Designing a minibinder against FliG

The target is the flagellar motor switch protein FliG from Candidatus Accumulibacter.

Target sequence: MTHPVLARAERLVRVGDIVGAEAALVSLVETEGDQALVLALDDFPAKDLLAVLRDFDSARESVVNLLVSPEQFARAIVLERRYGDISHERLHGMINSVIFRAGADPGEFLAAIAELEGGSDVLADYLHERAENLEHFFHTGVFDFFSEGDDSFDELSDEERLDALSDENTGGPFLSHGEVSDHDWMELAWTLRYQQPEIFREVLLILRARARHEERQQAAADTPAPPAPPAFGDADEESAL

Starting binder: MSEEELRRELERLIIILLAMSELGENVDKEELKEYFKRFIRVVKEGDLNSPETQAVYFKIWRILRQ

Co-folded model of the target and the binder:
């Protein structure tokens, strides 16, 4: 039986009133407590949950974002990947904002995602552009802090930047926007390696298989070979590891 | 600083950073940033990066990003 508040929230999402939908879900917390919302979200459609999660931004804290369970979030994000309309930037934003929120255990969220069919592919999509860095990290066990071009951690440049920020923003991050992005994927990968090592290995295998497939396609394009380019089944057995 | 002096400074900074991280909303984020900058400089200068230093790094980073 669907909770009346959820039916109202679904209707509001359908007409594009995401703020109203979130307010309805918040009212459930105010009247019946946090646990009632957590339980009710199990019946909330994943696409509607995703719509609510996407719409929250820096303007205000969302009770849904603070309370969504690892399993609920995993269903929404894996469903989004399956239908293929999310950009890599949006994927990063959604995952980062939920799993690194105050009080969250990122390892629990990553495990919940990886348990679903296609979940490790979501994590591989997230890390796709960092495959070479992940190989280095896999072999060494650490990230190189402050890569060659990372001037925001240059002793003089960082101090000057921090001093300017501190005059205007108390307690904000002192890193540039590019450095923030790099630290998020590194923290996710670090969490996988040290808290979810089997998932880390699975993600690496997926990334390696994609790299080999890309190399074969490039070699075929450089060689005049006319076999049809029809299927999406090329490295299927290797990607099943 | 010598490598051994840098290691001792790192241990001191880790203790301070972890203690400050337990203050929650009461933490003075400007002071936390100053100790964090010193921590980063010591790790970089001493080439003291390790899984332990990265765990501390990400813990403090998460507090400051809030």
């Amino acid at each position: 039986m669907t909770h009346p508040v959820l039916a109202r929230a679904e209707r509001l999402v359908r007409v594009g009133d995401i703020v109203g939908a979130e307010a309805a879900l918040v009212s459930l917390v105010e009247t019946e407590g946090d646990q009632a919302l957590v339980l009710a979200l199990d019946d909330f459609p994943a696409k509607d949950l995703l719509a609510v999660l996407r719409d929250f931004d820096s303007a205000r804290e969302s009770v849904v974002n603070l309370l969504v369970s690892p399993e609920q979030f995993a269903r929404a994000i894996v469903l989004e990947r399956r239908y293929g309309d999310i950009s890599h930037e949006r994927l990063h934003g959604m995952i980062n904002s939920v799993i690194f929120r105050a009080g969250a255990d990122p390892g629990e969220f990553l495990a919940a995602i990886a348990e679903l069919e296609g979940g490790s592919d979501v994590l591989a999509d997230y890390l796709h552009e960092r495959a070479e860095n992940l190989e280095h990290f896999f072999h060494t066990g650490v990230f190189d802090f402050f890569s060659e071009g990372d001037d925001s951690f240059d002793e003089l440049s960082d101090e000057e930047r921090l001093d300017a920020l501190s005059d205007e923003n108390t307690g904000g991050p002192f890193l540039s926007h590019g450095e923030v992005s790099d630290h998020d994927w590194m923290e996710l990968a670090w969490t996988l390696r040290y808290q979810q090592p089997e998932i880390f290995r699975e993600v690496l295998l997926i990334l390696r298989a994609r790299a080999r497939h890309e190399e074969r396609q490039q070699a075929a394009a450089d060689t005049p070979a006319p076999p049809a380019p029809p299927a999406f089944g090329d490295a299927d057995e290797e990607s099943a590891l | 600083m010598s490598e051994e002096e840098l290691r001792r400074e790192l241990e001191r900074l880790i203790i301070i950073l972890l203690a400050m991280s337990e203050l929650g909303e009461n933490v003075d984020k400007e002071e936390l940033k100053e100790y964090f900058k010193r921590f980063i400089r010591v790790v970089k200068e001493g080439d003291l990066n390790s899984p332990e230093t990265q765990a501390v790094y990400f813990k403090i980073w998460r507090i400051l990003r809030q």

All structures and binding outcomes here are computed predictions, with no experimental measurements behind them.

1. Problem: The starting binder is the first reference. Its Lys44 rests on target Phe146, while its Gln54 touches target Val142, Phe143, Phe145 and Trp190 and hydrogen-bonds to the Phe143 backbone. What follows from leucine in place of Lys44 and serine in place of Gln54? Solution: Predicted affinity is far lower, and the reference stays. No reliable binding geometry emerges. Serine may be too short to supply glutamine's contacts, but either mutation could be responsible.

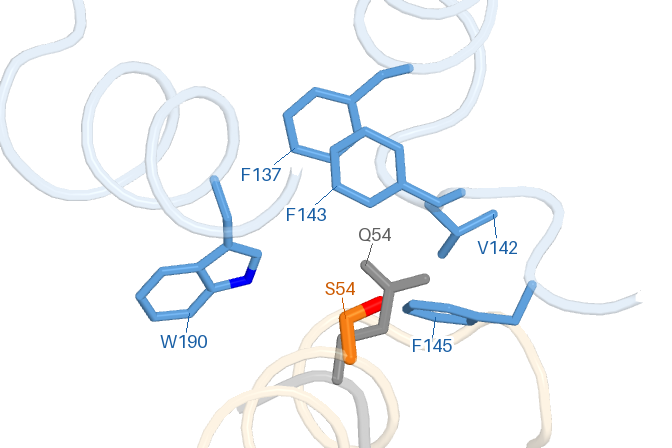
Serine (orange) in place of binder Gln54 (gray), with target residues including Val142, Phe143, Phe145 and Trp190 in blue. The close-ups each come from a single predicted structure, whose polar contacts are dashed; the text goes by what most predictions agree on, which may be fewer bonds.

2. Problem: Binder Asn49, in a loop, hydrogen-bonds to the backbone of target Phe143. How does methionine in place of Asn49 fare? Solution: It is inferior by the score and is dropped. Methionine lies against target Phe145, but the hydrogen bond is gone, and the nonpolar contact apparently does not make up for it.

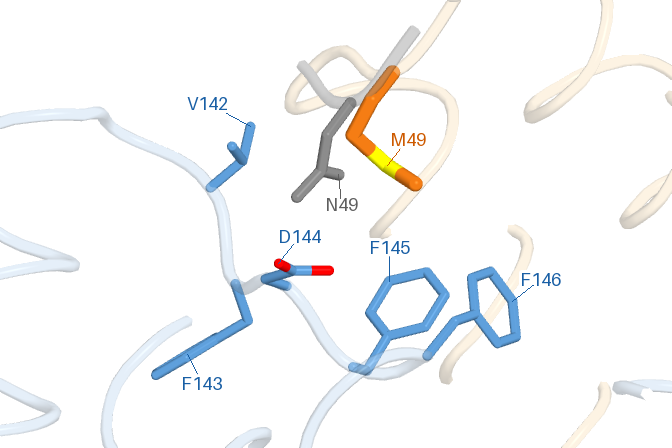
Methionine in place of binder Asn49, beside target Val142 through Phe146.

3. Problem: On binder helix 3, Phe58 sits against target Met186, Glu187 and Trp190, while Leu64 has no lasting target contact. What comes of glutamine in place of Phe58 and lysine in place of Leu64? Solution: The pair is far inferior by the score and is discarded. The binder cannot be placed with confidence. Removing an aromatic ring from a largely nonpolar patch is a plausible cause, though neither mutation is tested alone.

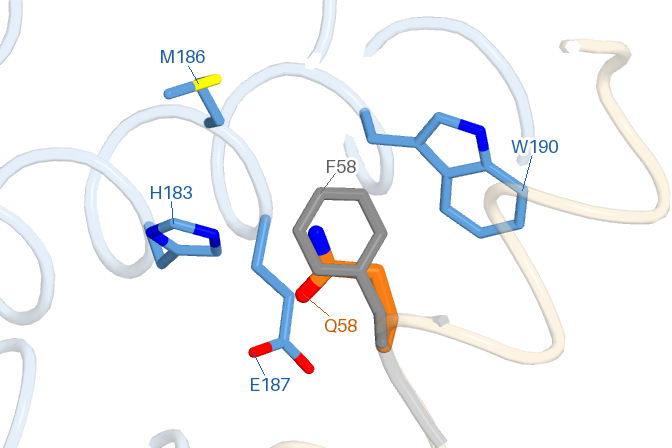
Glutamine in place of binder Phe58, overlaid on the earlier pose, with target His183, Met186, Glu187 and Trp190.

4. Problem: What happens with tyrosine in place of Asn49, the binder loop residue bonded to the backbone of target Phe143? Solution: Predicted affinity is lower, so asparagine stays. The ring only grazes target Phe143 through Phe146. Both replacements lose the hydrogen bond, suggesting that a small amide suits this exposed backbone better than a larger side chain.

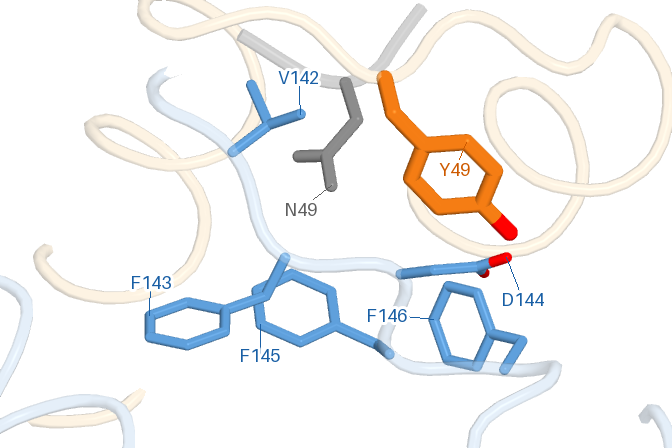
Tyrosine in place of binder Asn49, with target Val142 through Phe146.

5. Problem: Binder Arg62, on helix 3, forms a salt bridge with target Glu187, touches target Pro106 and hydrogen-bonds to the backbone of target Ala104. Binder Leu64 has no regular partner. What do isoleucine in place of Arg62 and lysine in place of Leu64 do? Solution: They give far lower predicted affinity and are rejected. The modelled complex becomes uncertain. Isoleucine cannot pair with an acidic side chain, which may matter, but the lysine could also contribute.

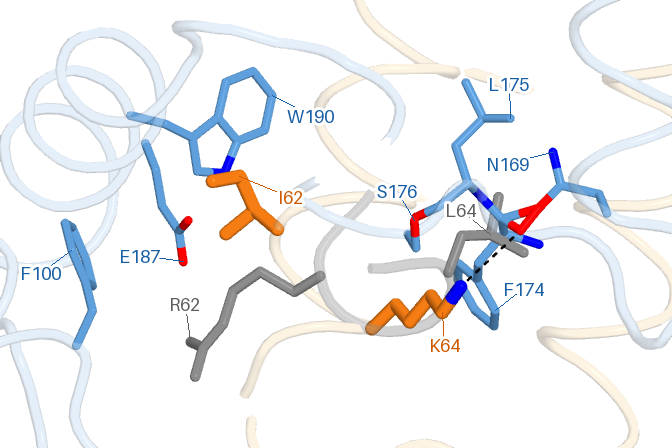
Isoleucine and lysine in place of binder Arg62 and Leu64, with target residues including Phe100, Leu175, Glu187 and Trp190.

6. Problem: Binder Lys37, on helix 2, leans on target Leu162. What is the effect of glycine in place of Lys37? Solution: Predicted affinity is about unchanged, and the reference stands. Glycine merely brushes target Leu165, while binder Arg41 gains a salt bridge to target Asp158 but also nears the like-charged target Arg161. The lysine side chain seems dispensable.

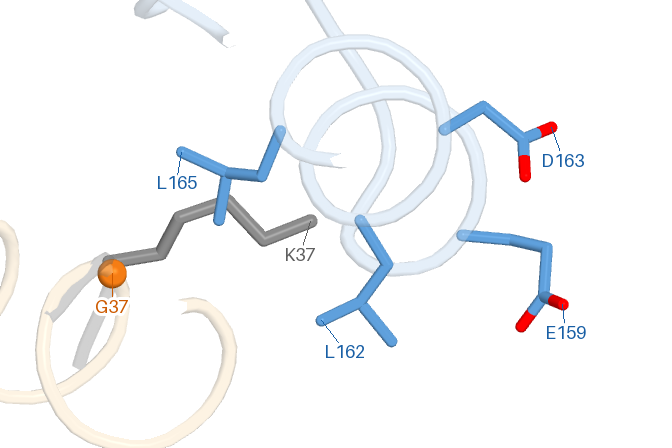
Glycine in place of binder Lys37, with target Glu159, Leu162, Asp163 and Leu165.

7. Problem: Binder Ala55 and Phe58 both touch target Trp190, and Phe58 also meets target Met186 and Glu187. How do lysine in place of Ala55 and valine in place of Phe58 perform? Solution: By the score this variant is far inferior, and it is set aside. It has no dependable placement. A charge beside the tryptophan, the loss of the phenyl ring, or both may spoil the nonpolar packing.

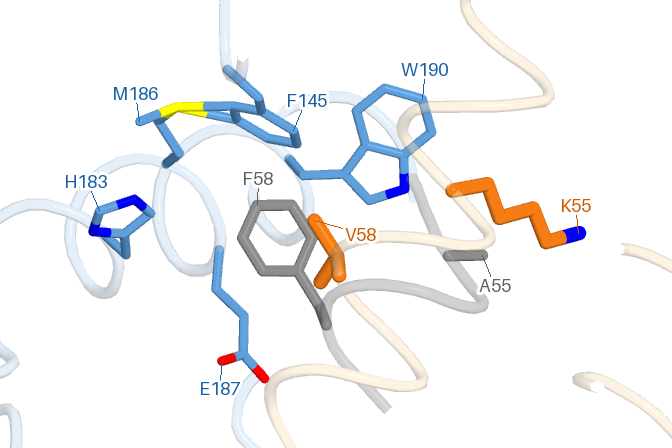
Lysine and valine in place of binder Ala55 and Phe58, with target residues including Met186, Glu187 and Trp190.

8. Problem: Binder Glu30, on helix 2, makes no sustained target contact, whereas binder Arg62 reaches target Ala104, Pro106 and Glu187. What results from aspartate in place of Glu30 and glutamine in place of Arg62? Solution: Predicted affinity is lower, and neither is kept. The binder shifts, and glutamine hydrogen-bonds to Glu187 without the salt bridge. The lost charge pairing is the likelier cause, although this step does not isolate it.

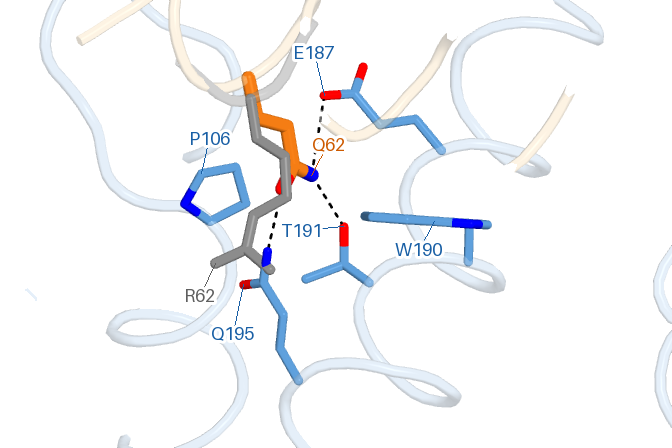
Glutamine in place of binder Arg62, with the old binder overlaid on the new pose near target Pro106, Glu187 and Trp190.

9. Problem: Binder Lys33, on helix 2, only skims target Leu162 and Ser166. Does arginine in place of Lys33 change anything? Solution: The two are about level by the score, so lysine remains. Arginine reaches target Pro173, while binder Arg62 loses its packing against target Glu187. These changes may offset each other or simply count for little.

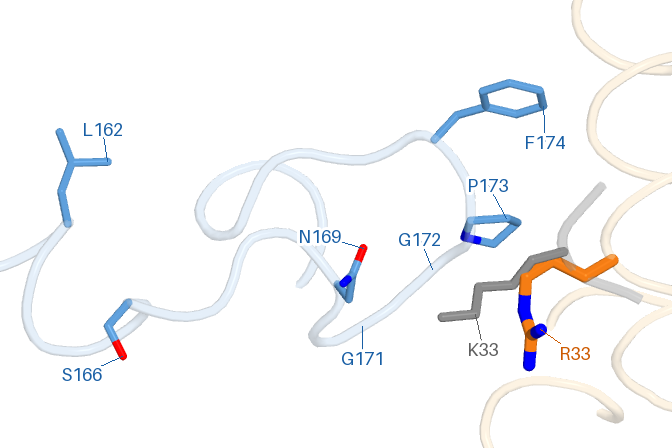
Arginine in place of binder Lys33, with target residues including Leu162, Ser166 and Pro173.

10. Problem: Binder Arg41, on helix 2, forms a salt bridge with target Glu159. Binder Tyr57, on helix 3, touches target Phe145 and His183 and hydrogen-bonds to the latter. What about methionine in place of Arg41 and aspartate in place of Tyr57? Solution: Predicted affinity is far lower, and the reference holds. No trustworthy complex is found. Losing the charge pair, the aromatic packing or both could explain this.

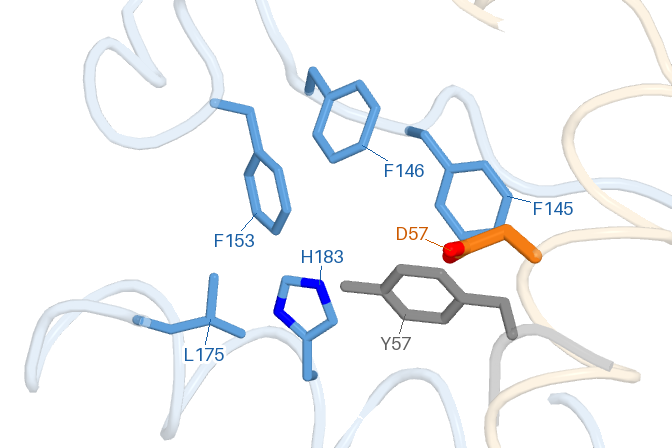
Aspartate in place of binder Tyr57, overlaid on the earlier pose near target Phe145, Phe146 and His183.

11. Problem: Binder Lys33 makes only glancing contact with target Leu162 and Ser166. How does tyrosine in place of Lys33 compare? Solution: It is far inferior by the score and is not retained. The binder's position becomes unreliable. A rigid ring may fit poorly here, but lysine's faint contacts do not explain so large an effect.

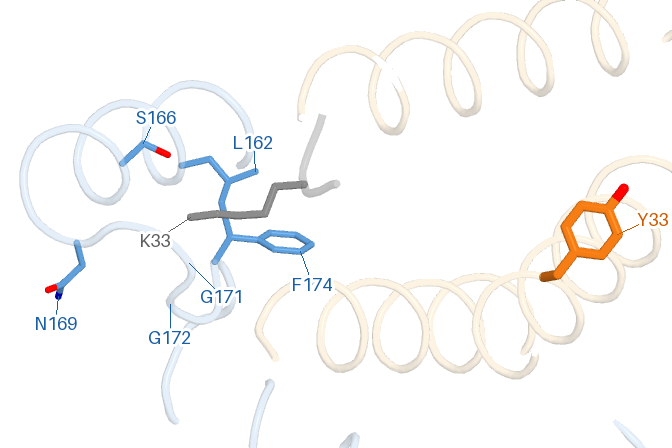
Tyrosine in place of binder Lys33, overlaid on the earlier pose near target Leu162, Ser166 and Phe174.

12. Problem: Binder Lys37 lies against target Leu162. What does isoleucine in place of Lys37 bring? Solution: Predicted affinity is much the same, and the reference is unchanged. The binder moves, and isoleucine meets target Phe153, Arg161, Leu162 and Leu165. Since glycine fares similarly, extra packing at this position appears to add little.

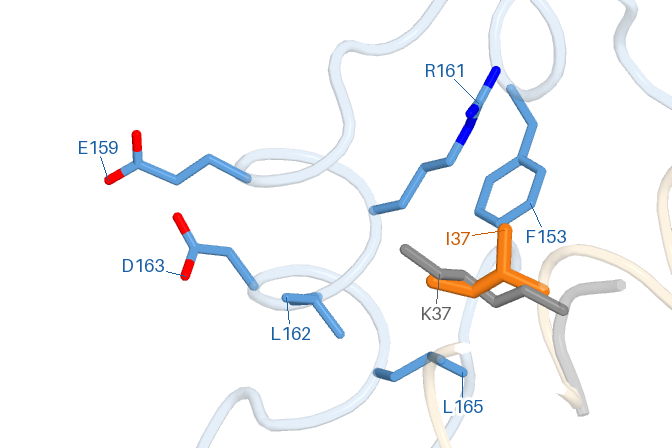
Isoleucine in place of binder Lys37, with target residues including Phe153, Arg161, Leu162 and Leu165.

13. Problem: Binder Glu30 has no stable partner on the target, and binder Lys44, on helix 2, touches target Phe146. What happens with aspartate in place of Glu30 and arginine in place of Lys44? Solution: The variant roughly ties by the score and is not adopted. Arginine keeps the Phe146 contact and adds a hydrogen bond to its backbone, while aspartate stays unengaged. Both mutations preserve charge, which may be why they are tolerated.

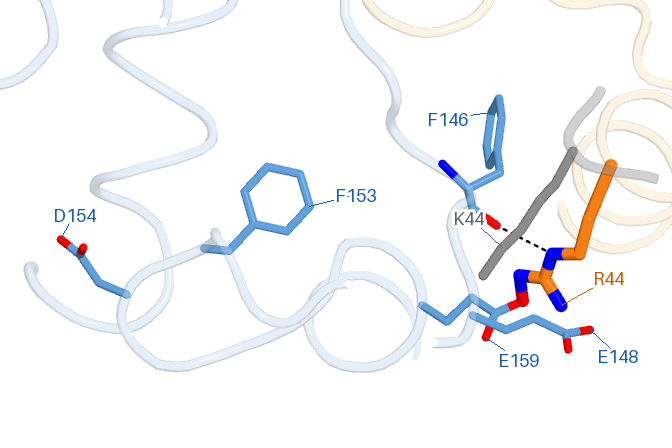
Arginine in place of binder Lys44, with target residues including Phe146, Glu148 and Phe153.

14. Problem: What follows from serine in place of Lys33, the binder residue that lightly touches target Leu162 and Ser166? Solution: Predicted affinity hardly moves, so the reference stays. The binder shifts, and serine makes no persistent target contact. This position seems to need neither length nor charge, even though it does not accept tyrosine.

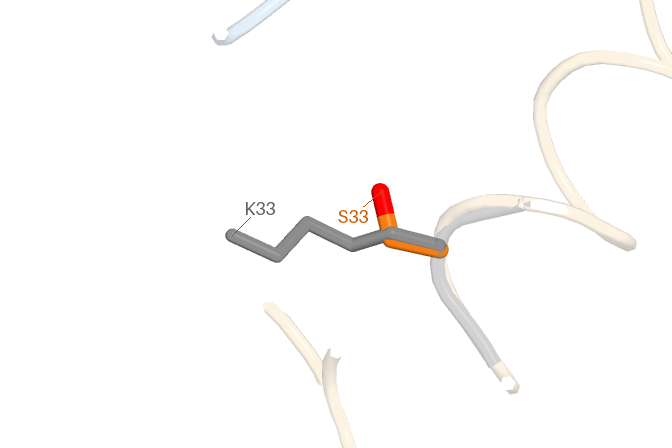
Serine in place of binder Lys33, with the old binder overlaid on the new pose and no target residue near enough to draw.

15. Problem: Binder Phe36, on helix 2, has no consistent target contact. Binder Gln54 bonds to the backbone of target Phe143 amid target Val142, Phe145 and Trp190. How do alanine in place of Phe36 and tyrosine in place of Gln54 fare? Solution: Far lower predicted affinity rules the pair out. No convincing bound arrangement appears. Tyrosine might crowd the target loop, or alanine might loosen the binder's own core; this step cannot separate the two.

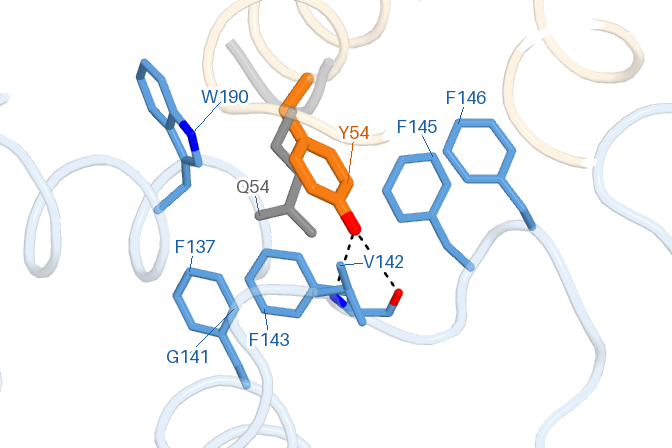
Tyrosine in place of binder Gln54, with target residues including Val142, Phe143, Phe145 and Trp190.

16. Problem: Binder Ala55, on helix 3, touches target Trp190. What is the effect of leucine in place of Ala55? Solution: The variant is superior by the score and becomes the reference. Leucine also rests on Trp190, and its larger nonpolar surface probably covers the ring better. The binder shifts, which may contribute: the backbone of its Pro51 hydrogen-bonds to Trp190, its Tyr57 reaches target Phe146, and its Arg62 pairs with target Asp184. Some contacts lapse, including that of Pro51 with target Val142.

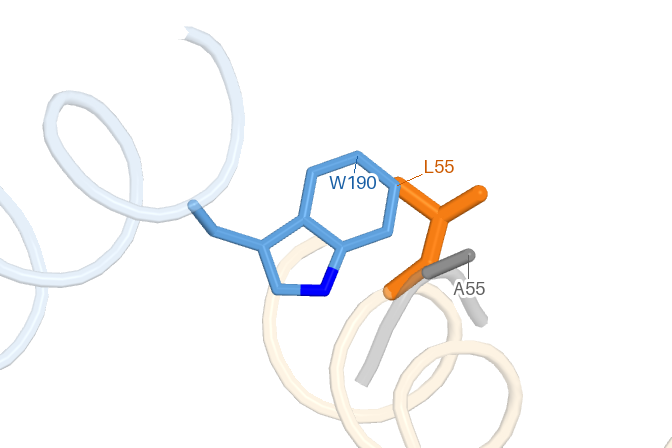
Leucine in place of binder Ala55, beside target Trp190.

17. Problem: In the new reference, binder Gln54 touches target Val142, Phe143 and Phe145 and bonds to the Phe143 backbone. Binder Asp47, in a loop, has no lasting target contact. What comes of glycine in place of Asp47 and asparagine in place of Gln54? Solution: Predicted affinity is higher, and both mutations join Leu55 in the reference. Asparagine keeps the backbone bond and trades Phe145 for target Trp190. Binder Pro51 regains Val142, and binder Phe58 reaches Phe143. The shorter amide may allow a closer fit, or glycine may ease the loop, so the credit cannot be assigned.

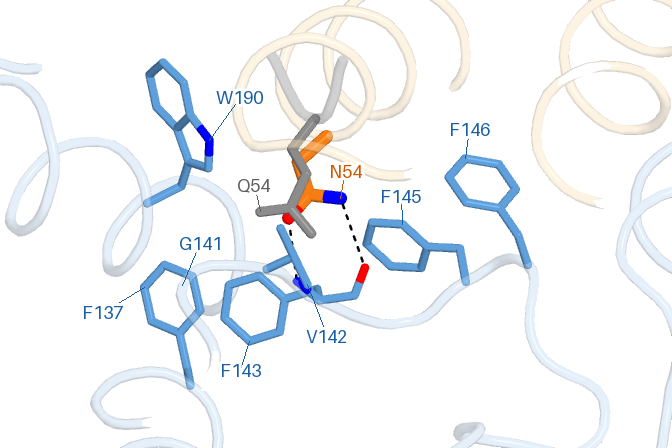
Asparagine in place of binder Gln54, with target residues including Val142, Phe143, Phe145 and Trp190.

18. Problem: Binder Lys33 now lies against target Leu162 and hydrogen-bonds to target Ser166. Binder Pro51, on helix 3, touches target Val142 and Tyr194, and its backbone bonds to target Trp190. What do alanine in place of Lys33 and isoleucine in place of Pro51 do? Solution: The result is far inferior by the score, and the reference stands. In a shifted complex, alanine retains only Leu162 and isoleucine meets only Trp190, with both hydrogen bonds gone. Binder Tyr57 also loses its bond to target Asp158. The earlier tolerance of serine at position 33 points toward the lost proline, but that comparison used a different reference.

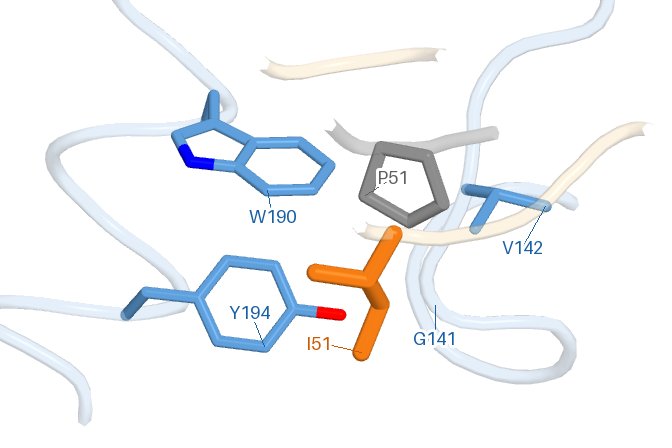
Isoleucine in place of binder Pro51, with target Gly141, Val142, Trp190 and Tyr194.

The best design comes from step 17 and carries glycine in place of Asp47, asparagine in place of Gln54 and leucine in place of Ala55. Its predicted affinity is far higher than the starting binder's, and its interface is modelled with confidence.

Final binder: MSEEELRRELERLIIILLAMSELGENVDKEELKEYFKRFIRVVKEGGLNSPETNLVYFKIWRILRQ

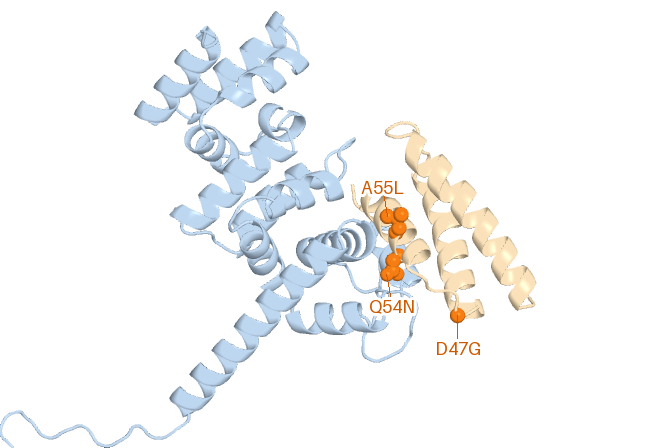
The whole final complex, with the target pale blue, the binder pale orange and the side chains that differ from the start as orange spheres.

The predictions favor nonpolar packing from binder helix 3 around target Trp190, with leucine at position 55 and Pro51 and Phe58 retained. They favor small amides at binder positions 49 and 54, both bonded to the backbone of target Phe143. In the final model, binder Tyr57 and Trp61 set aromatic rings against target His183, binder Arg41 pairs with target Glu159, and binder Arg62 and Arg65 meet the acidic patch of target Asp184 and Glu187. Of these positions, only 49 and 55 are tested singly; the rest are inferred from paired mutations or contacts.

Binder position 37 tolerates both glycine and isoleucine without predicted gain. The predictions disfavor methionine or tyrosine at binder position 49 and tyrosine at 33. On the weaker evidence of paired mutations, they also disfavor serine or tyrosine at 54, lysine at 55, and giving up binder Arg41, Pro51, Tyr57, Phe58 or Arg62.